User: The target is a DUF6916 domain-containing protein from Sphingomonadales.

Target sequence: MTNQPDAAPRPMTLELFQREVGGCFTISFTDARFDLHLREAQALKYHDPQIHARHPFSLLFVCADQRVLNQGTYAIDHERLGRLEIFIVPVGADASGVEYEAVFN

Starting nanobody, numbered sequentially along the chain: EVKLVESGGGLVQPGGSLRLSCAASGSISSINVMGWYRQTPGKQRDLVADIFGDRFTRYGDSVKGRFTISRDNTKNTVYLQMNSLKPEDTAVYYCYGYARGGEEYWGQGTQVTVSS

The two are predicted to dock like this:
């Protein structure tokens, strides 16, 4: 499952997120809040313009909360980018917390 | 590039145990999440368990407390210990892998049948 370009109100591009590396993206629930810090925004090598409307890229987020969010699409708030709908997958963990990846095709 | 090969399925009586294994070949360092899904005829595949990082595991609600996932990175292998098996655990069990960049890998499936 990946993030497709037709779902967003404005184009989501690698360059947009690269400026926000180190920034905080928040998922809010009634009784919990998960602060995801954008650690990486990287281009993916494989691009087929017949299939992909934009160059594909990935985002890697880190969240200090030890509770693991299941993979899925979440409403994610960012101070500059506003409310986004992003599909994320828990992919690892390190001393800083749980890592989540979002792939945009 | 990555292949997943399951083993360990079979027929078992209710209350019994099985251990599934899944060996990954190729670049194991590129597989971030490994785990197991299961499928009964006419239904979608459901998460049974997965594992990522040193200590993070997820389990489907119906298997919590009965199944245990573990991983041996030195052998590129994930295991599913299934205890206290019930007839509703009967399904084809698929090994699953996810690698950074959105790459998903599936094994061929192994049948588990829990019957008297």
């Amino acid at each position: 499952m990946t993030n497709q370009p037709d779902a967003a109100p404005r184009p989501m591009t690698l360059e947009l997120f690269q400026r926000e590396v180190g920034g905080c993206f928040t998922i809010s629930f009634t009784d919990a809040r998960f602060d995801l810090h954008l650690r990486e925004a990287q281009a993916l090598k494989y691009h087929d313009p017949q299939i992909h409307a934009r160059h594909p890229f990935s985002l890697l987020f880190v969240c200090a909360d030890q509770r693991v969010l299941n993979q899925g699409t979440y409403a994610i708030d960012h101070e500059r980018l506003g409310r986004l709908e992003i599909f994320i997958v828990p992919v690892g963990a390190d001393a800083s917390g749980v890592e989540y990846e979002a792939v945009f095709n | 590039e990555v292949k997943l090969v399951e083993s360990g399925g079979g027929l078992v009586q209710p209350g019994g145990s099985l251990r599934l294994s899944c060996a990954a070949s190729g670049s194991i360092s590129s597989i971030n999440v490994m785990g197991w899904y299961r499928q009964t005829p006419g239904k979608q595949r459901d998460l049974v368990a997965d594992i990522f990082g040193d200590r993070f595991t997820r389990y489907g609600d119906s298997v919590k407390g009965r199944f245990t996932i573990s991983r041996d990175n030195t052998k590129n292998t994930v295991y599913l210990q299934m205890n206290s098996l019930k007839p509703e655990d009967t399904a084809v069990y698929y090994c699953y892998g996810y690698a950074r960049g959105g790459e998903e890998y599936w094994g061929q499936g192994t049948q588990v049948t829990v019957s008297s």

Reply: All the complexes discussed here are modeled, so their binding outcomes are predictions, not measurements.

User: What does F56R do in the nanobody's CDR2?

Reply: F56 rests against target V68 and A93. The mutation brings a predicted gain, and this candidate becomes the incumbent. R56 still touches A93 and hydrogen bonds to the side chain and backbone of target Q66, while binder R58 settles against V68. Arginine probably helps by reaching polar groups that a phenyl ring cannot satisfy.

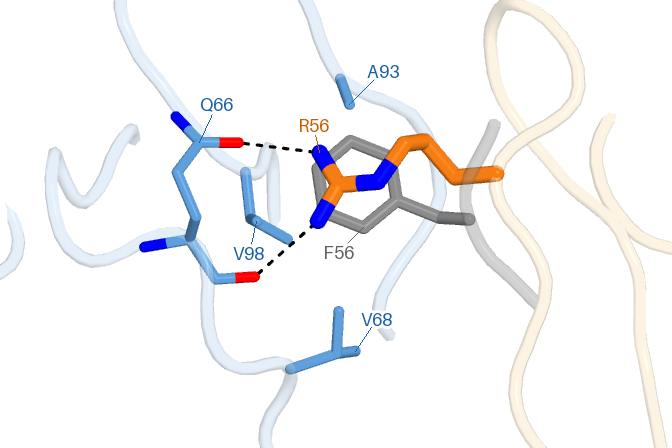
F56R near target Q66, V68 and A93, with the old side chain gray, the new one orange and target residues blue. Dashes in these pictures mark polar contacts in a single prediction; only those that persist from model to model count as bonds in the text.

User: With R56 in place, what about G101W in CDR3?

Reply: Binder G101 hydrogen bonds through its backbone to target E101. The candidate ranks far lower, so glycine stays. No reliable binding pose emerges; the loop may need glycine's small size or flexibility to approach the target.

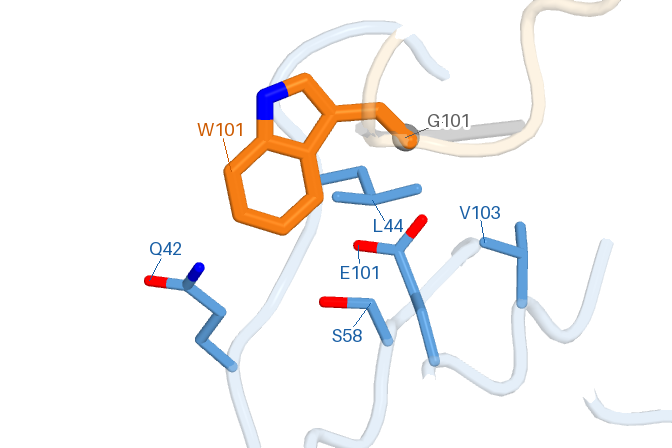
G101W beside target L44, S58, E101 and V103.

User: How does Y98W fare?

Reply: Y98, in CDR3, lies against target V89 and V91 and hydrogen bonds to target E101. Tryptophan gives a large predicted loss and is dropped. The nanobody can no longer be placed with confidence. Aromatic character alone seems insufficient, perhaps because the site suits tyrosine's shape and hydroxyl.

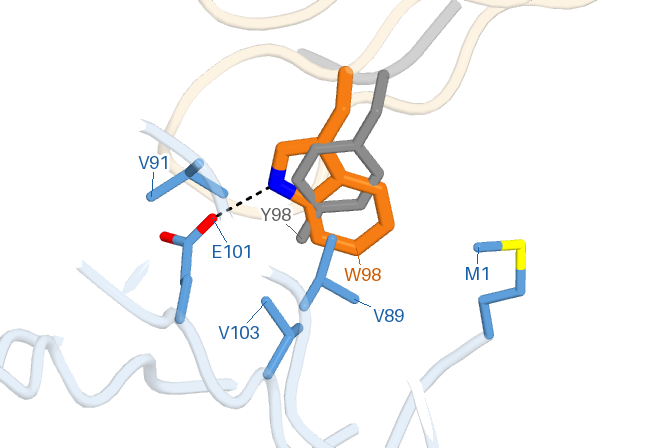
Y98W with target V89, V91 and E101.

User: And F52Y together with E104L?

Reply: F52, in CDR2, contacts target V68, G92 and A93, while E104, in CDR3, hydrogen bonds to the backbone of target M1. The pair ranks far worse than the incumbent, and neither is kept. The pose is too uncertain to read. Burying a new hydroxyl at position 52 could be costly, but its effect cannot be separated from the leucine's.

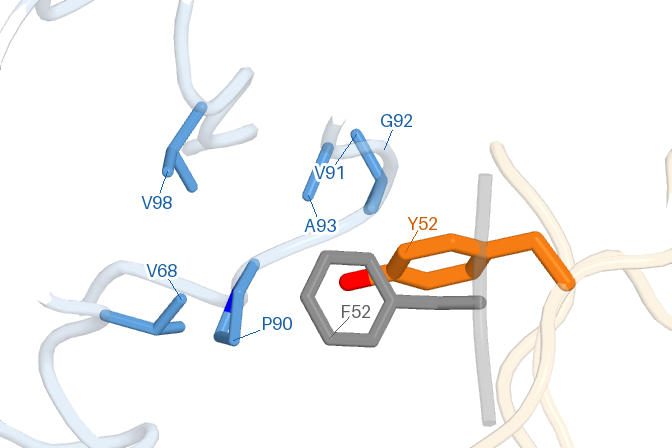
F52Y among target V68, P90, V91, G92 and A93.

User: What happens with A99K?

Reply: A99, in CDR3, only grazes target E101. This candidate is expected to be a much stronger binder and becomes the incumbent. K99 itself makes no lasting contact with the target. Elsewhere, binder R58 gains a hydrogen bond to the backbone of target V68, and binder F52 loses contact with that valine. These small shifts do not explain so large an effect, which may be indirect.

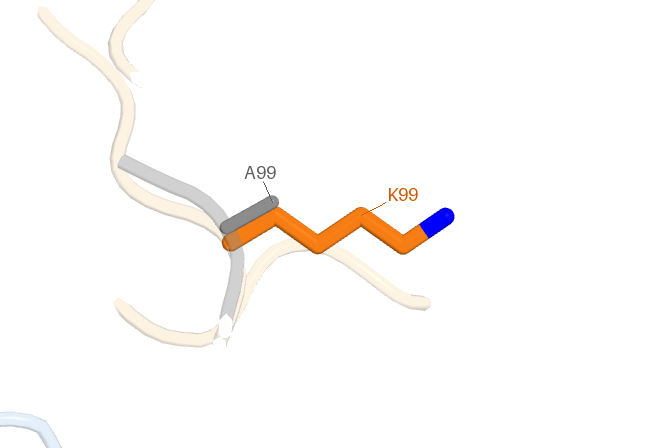
A99K, with no target residue near enough to be drawn.

User: Building on R56 and K99, what does V33L do?

Reply: V33, in CDR1, sits against target V91. Leucine is expected to hurt greatly, so valine stays. L33 only brushes target Q71 and P90, although binder F52 regains target V68. The longer side chain probably cannot fit where the compact valine does.

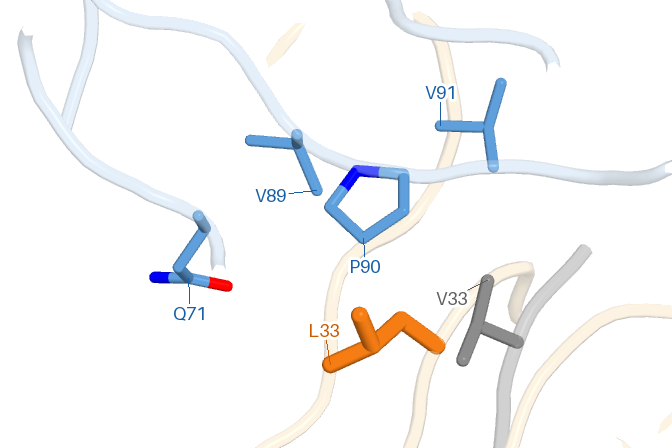
V33L near target Q71, V89, P90 and V91.

User: What about R58S in CDR2?

Reply: R58 leans on target V68 and hydrogen bonds to its backbone and to target N70. Serine ranks lower and is not adopted. It keeps the V68 packing and the N70 bond but loses the backbone bond, and binder F52 trades target V91 for V68. Those losses may outweigh new contacts from binder Y37 to target Q71 and from binder L47 to N70.

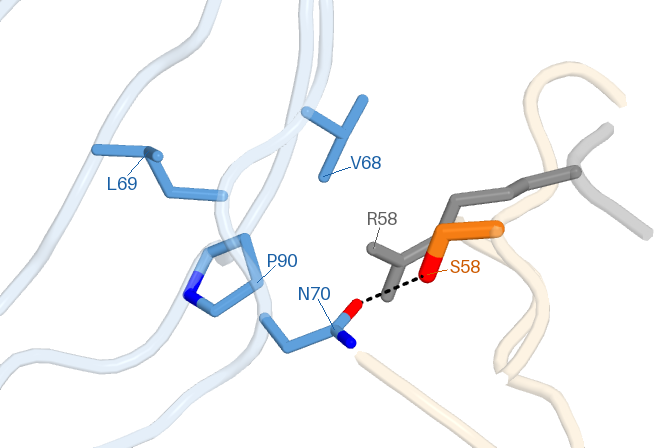
R58S alongside target V68, L69 and N70.

User: Suppose N32D and V33L are combined?

Reply: The CDR1 neighbors N32 and V33 both rest on target V91. The result is a large predicted loss, and the incumbent stands. D32 hardly reaches V91, and L33 just skims target P90. V33L alone already does comparable damage, so this says little about the aspartate.

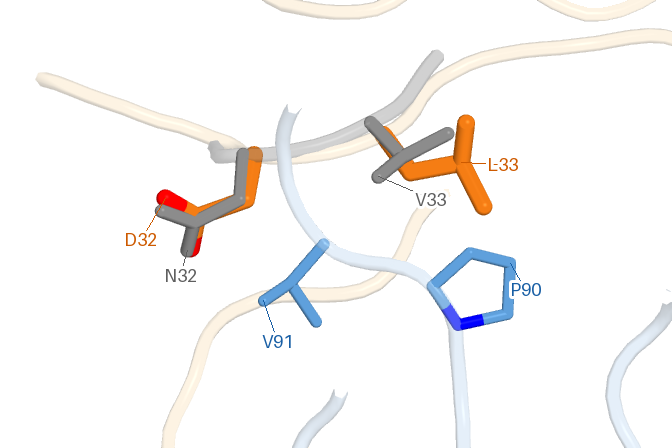
N32D and V33L with target P90 and V91.

User: And N32D with R58N?

Reply: N32 touches target V91, while R58 engages target V68 and N70. This candidate is expected to be a weaker binder and is set aside. D32 largely loses V91, and N58 keeps the V68 packing and N70 bond without the bond to V68's backbone. Binder F52 regains V68, but binder R100 loses its salt bridge to target E40. Either mutation could be responsible.

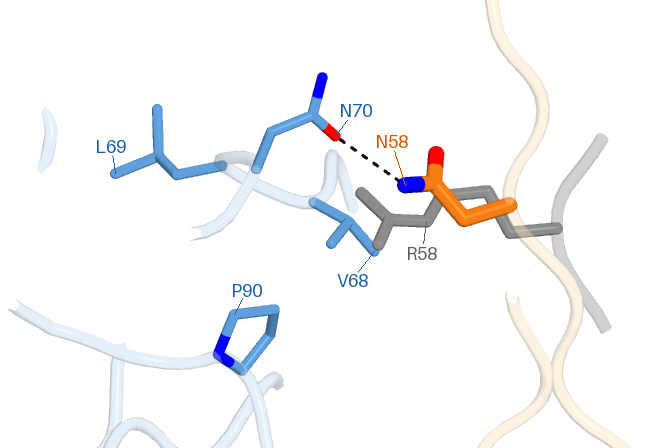
R58N next to target V68, L69 and N70.

User: What does Y98N do?

Reply: Y98 spans target V89 and V91 and bonds to target E101. Asparagine ranks far worse, so tyrosine remains. There is no dependable pose to inspect. An amide can hydrogen bond, but it presumably lacks the reach and broad nonpolar face of tyrosine.

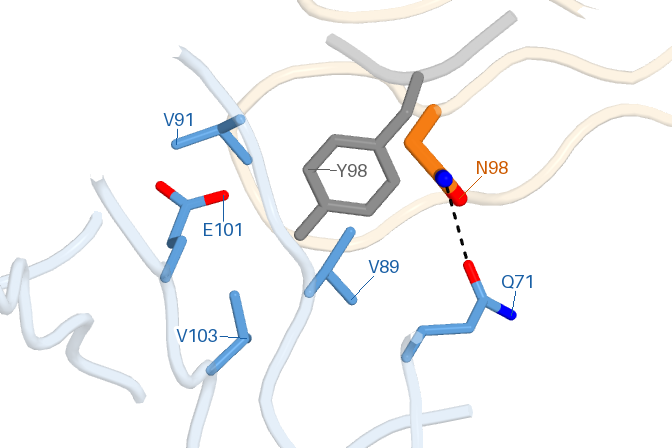
Y98N near target V89, V91 and E101.

User: How about S30N plus N32D?

Reply: In CDR1, S30 has no stable contact with the target, and N32 meets target V91. Together the mutations are expected to hurt, and neither carries forward. N30 stays unengaged, while D32 again barely meets V91. That recurring pattern suggests a charge is unwelcome beside this nonpolar side chain, though N32D has not been isolated.

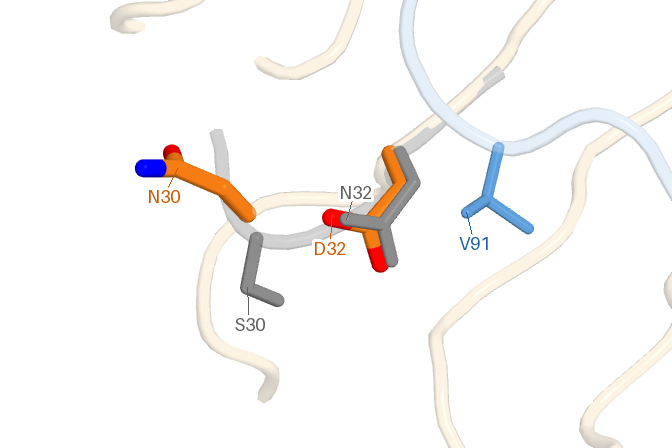
S30N and N32D with target V91.

User: What if N32L comes with Y96G?

Reply: N32 contacts target V91, and Y96, in CDR3, hydrogen bonds to target Q71. The candidate ranks far below the incumbent and is discarded. L32 still meets V91, but G96 offers no steady contact. Binder R100 loses its packing with target L60 and V91, and binder R58 its bond to target V68, although binder F52 gains V68 and binder D54 gains target A93 and D94. Removing the tyrosine may unsettle CDR3, but the leucine could also contribute.

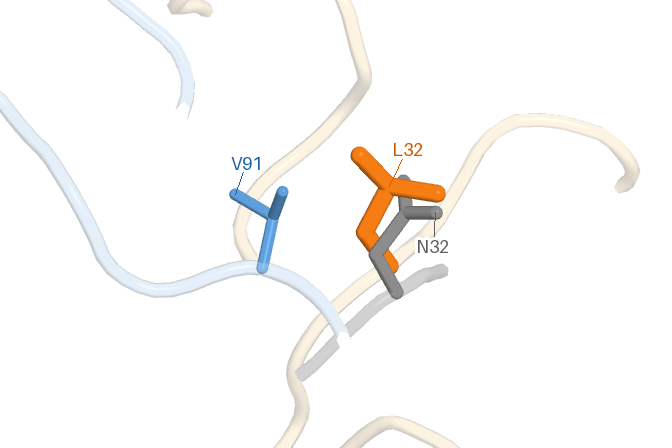
N32L beside target V91.

User: What comes of D54N with R58N?

Reply: D54, in CDR2, has no persistent target contact, while R58 lies against target V68 and bonds to its backbone and to target N70. The pair ranks higher and becomes the incumbent. N54 hydrogen bonds to the backbone of target A93, and N58 retains the V68 packing and N70 bond. Binder L47 gains contact with N70, while binder V33 loses target V91. The new A93 bond plausibly offsets the lost bond to V68, but neither mutation can take sole credit.

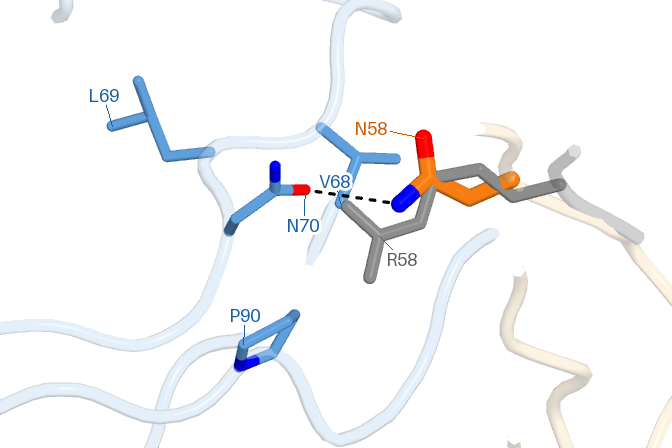
R58N with target V68, N70 and P90.

User: With N54 and N58 carried forward, what does E104D do?

Reply: E104 hydrogen bonds to the backbone of target M1. The ranking is essentially unchanged, so the incumbent stays. The shorter D104 has no steady partner on the target, while binder Y37 gains a hydrogen bond to target Q71. The M1 bond appears either minor or easily compensated.

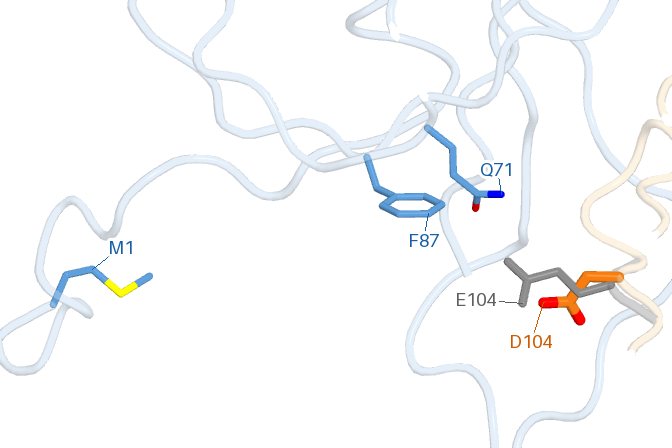
E104D near target M1, Q71 and F87.

User: And E104Q?

Reply: This replaces the same glutamate, with its bond to target M1. Glutamine is expected neither to help nor to hurt, and E104 is retained. Q104 preserves the backbone bond, which suggests the negative charge matters little here.

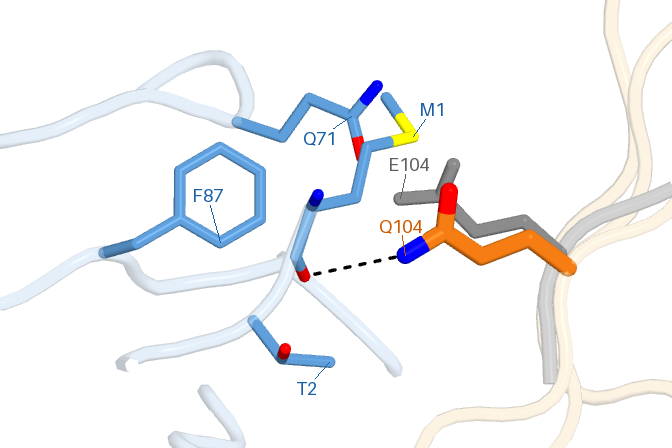
E104Q near target M1, T2, Q71 and F87.

User: How does R56P with Y98F turn out?

Reply: R56 hydrogen bonds to target Q66 and the backbone of target D94, and touches target A93. Y98 covers target V89 and V91 and bonds to target E101. The predicted loss is large, so both residues stay as they are. No trustworthy pose results. Proline removes arginine's polar reach and constrains the backbone, while phenylalanine lacks the hydroxyl for E101; either or both could matter.

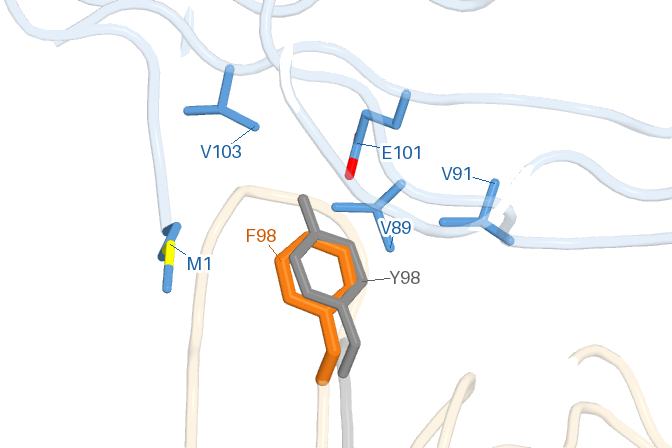
Y98F alongside target V89, V91 and E101.

User: What about N58W?

Reply: N58 sits against target V68 and hydrogen bonds to target N70. Tryptophan ranks worse and is not kept. W58 still touches V68 but loses the N70 bond, so extra nonpolar bulk seems a poor substitute for that polar contact.

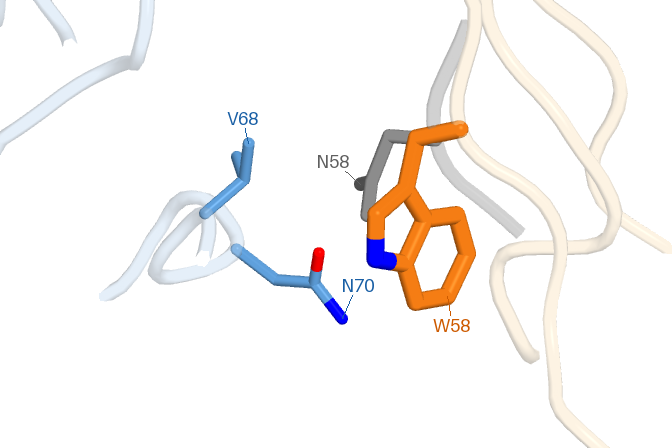
N58W with target V68 and N70.

User: What does R56I do?

Reply: R56 reaches target Q66, A93 and D94. With isoleucine, the nanobody is expected to be a weaker binder, so arginine stays. I56 contacts only target V68. Binder N54 loses its bond to A93, binder N58 leaves V68, and binder L47 leaves target N70, although CDR1 gains contacts along target V89 to V91. As with the starting phenylalanine, a nonpolar side chain probably misses the hydrogen bonds available here.

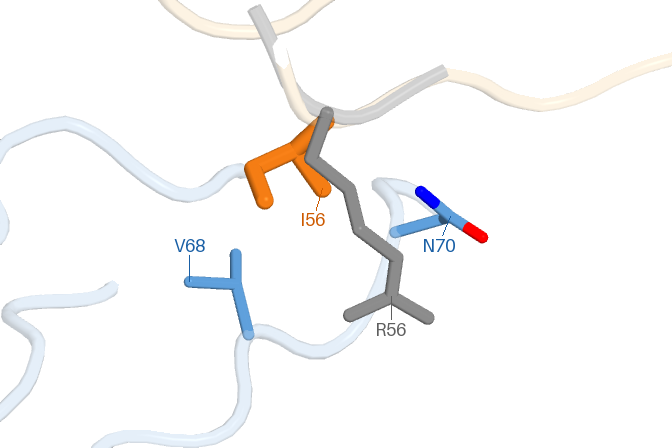
R56I near target V68 and N70, with the old binder superimposed on the new pose.

User: And R100N?

Reply: R100, in CDR3, forms salt bridges with target E40 and E101 and lies along target L60, V91 and E101. The mutation is expected to hurt badly and is rejected. N100 still touches V91 and E101, but the salt bridges vanish and the pose shifts. Binder N32 also loses V91, and binder N54 its bond to target A93. Arginine's length and charge likely help hold the whole nanobody in position.

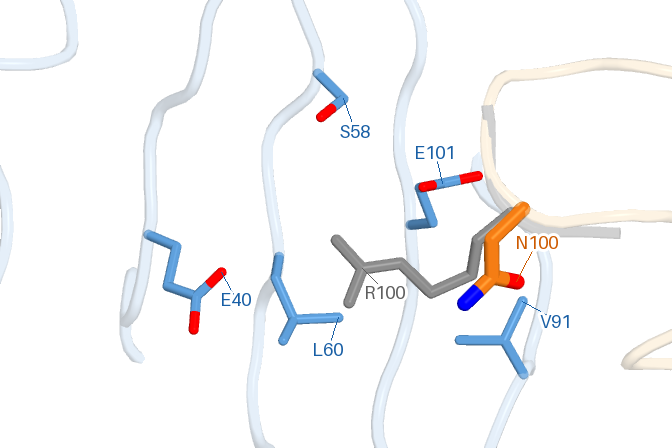
R100N among target E40, L60, V91 and E101.

User: Which design ranks best overall?

Reply: The incumbent carrying D54N, F56R, R58N and A99K. It ranks far higher than the starting nanobody, and its interface is predicted with confidence.

Final sequence: EVKLVESGGGLVQPGGSLRLSCAASGSISSINVMGWYRQTPGKQRDLVADIFGNRRTNYGDSVKGRFTISRDNTKNTVYLQMNSLKPEDTAVYYCYGYKRGGEEYWGQGTQVTVSS

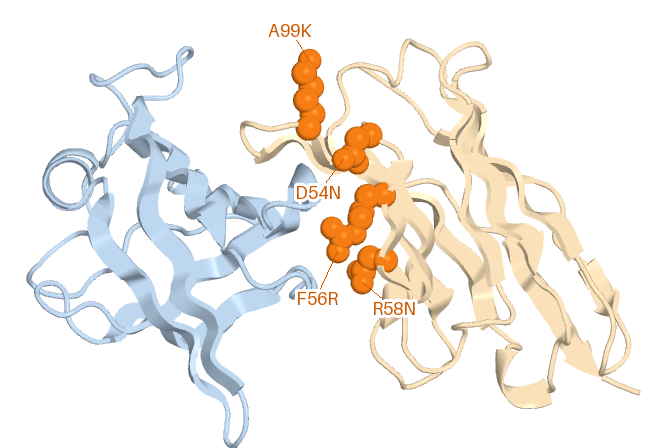
The final complex, with the target pale blue, the binder pale orange and side chains that differ from the start as orange spheres.

User: So what does this target want from a binder?

Reply: The predictions favor covering the target strand from V89 to A93 and securing that contact with polar bonds around it. In CDR3, that means tyrosine at 98 for target V89, V91 and E101, arginine at 100 for the acidic target E40 and E101, and glycine at 101. Lysine at binder position 99 is strongly favored over alanine, although it has no direct partner.

In CDR2, the favored design lays F52 across the strand and uses the long, polar R56 to reach target Q66 and D94. Asparagines at binder positions 54 and 58, supported only as a pair, bond to target A93 and N70. In CDR1, compact valine is preferred to leucine at 33, and neutral N32 rests on target V91. Binder position 104 is more forgiving, accepting glutamate, aspartate or glutamine.

The predictions argue against bulk at binder position 101, replacing Y98 or R100, nonpolar residues at 56, and serine or tryptophan at 58. N32D also warrants caution, as do F52Y and Y96G, though each appears only alongside another mutation.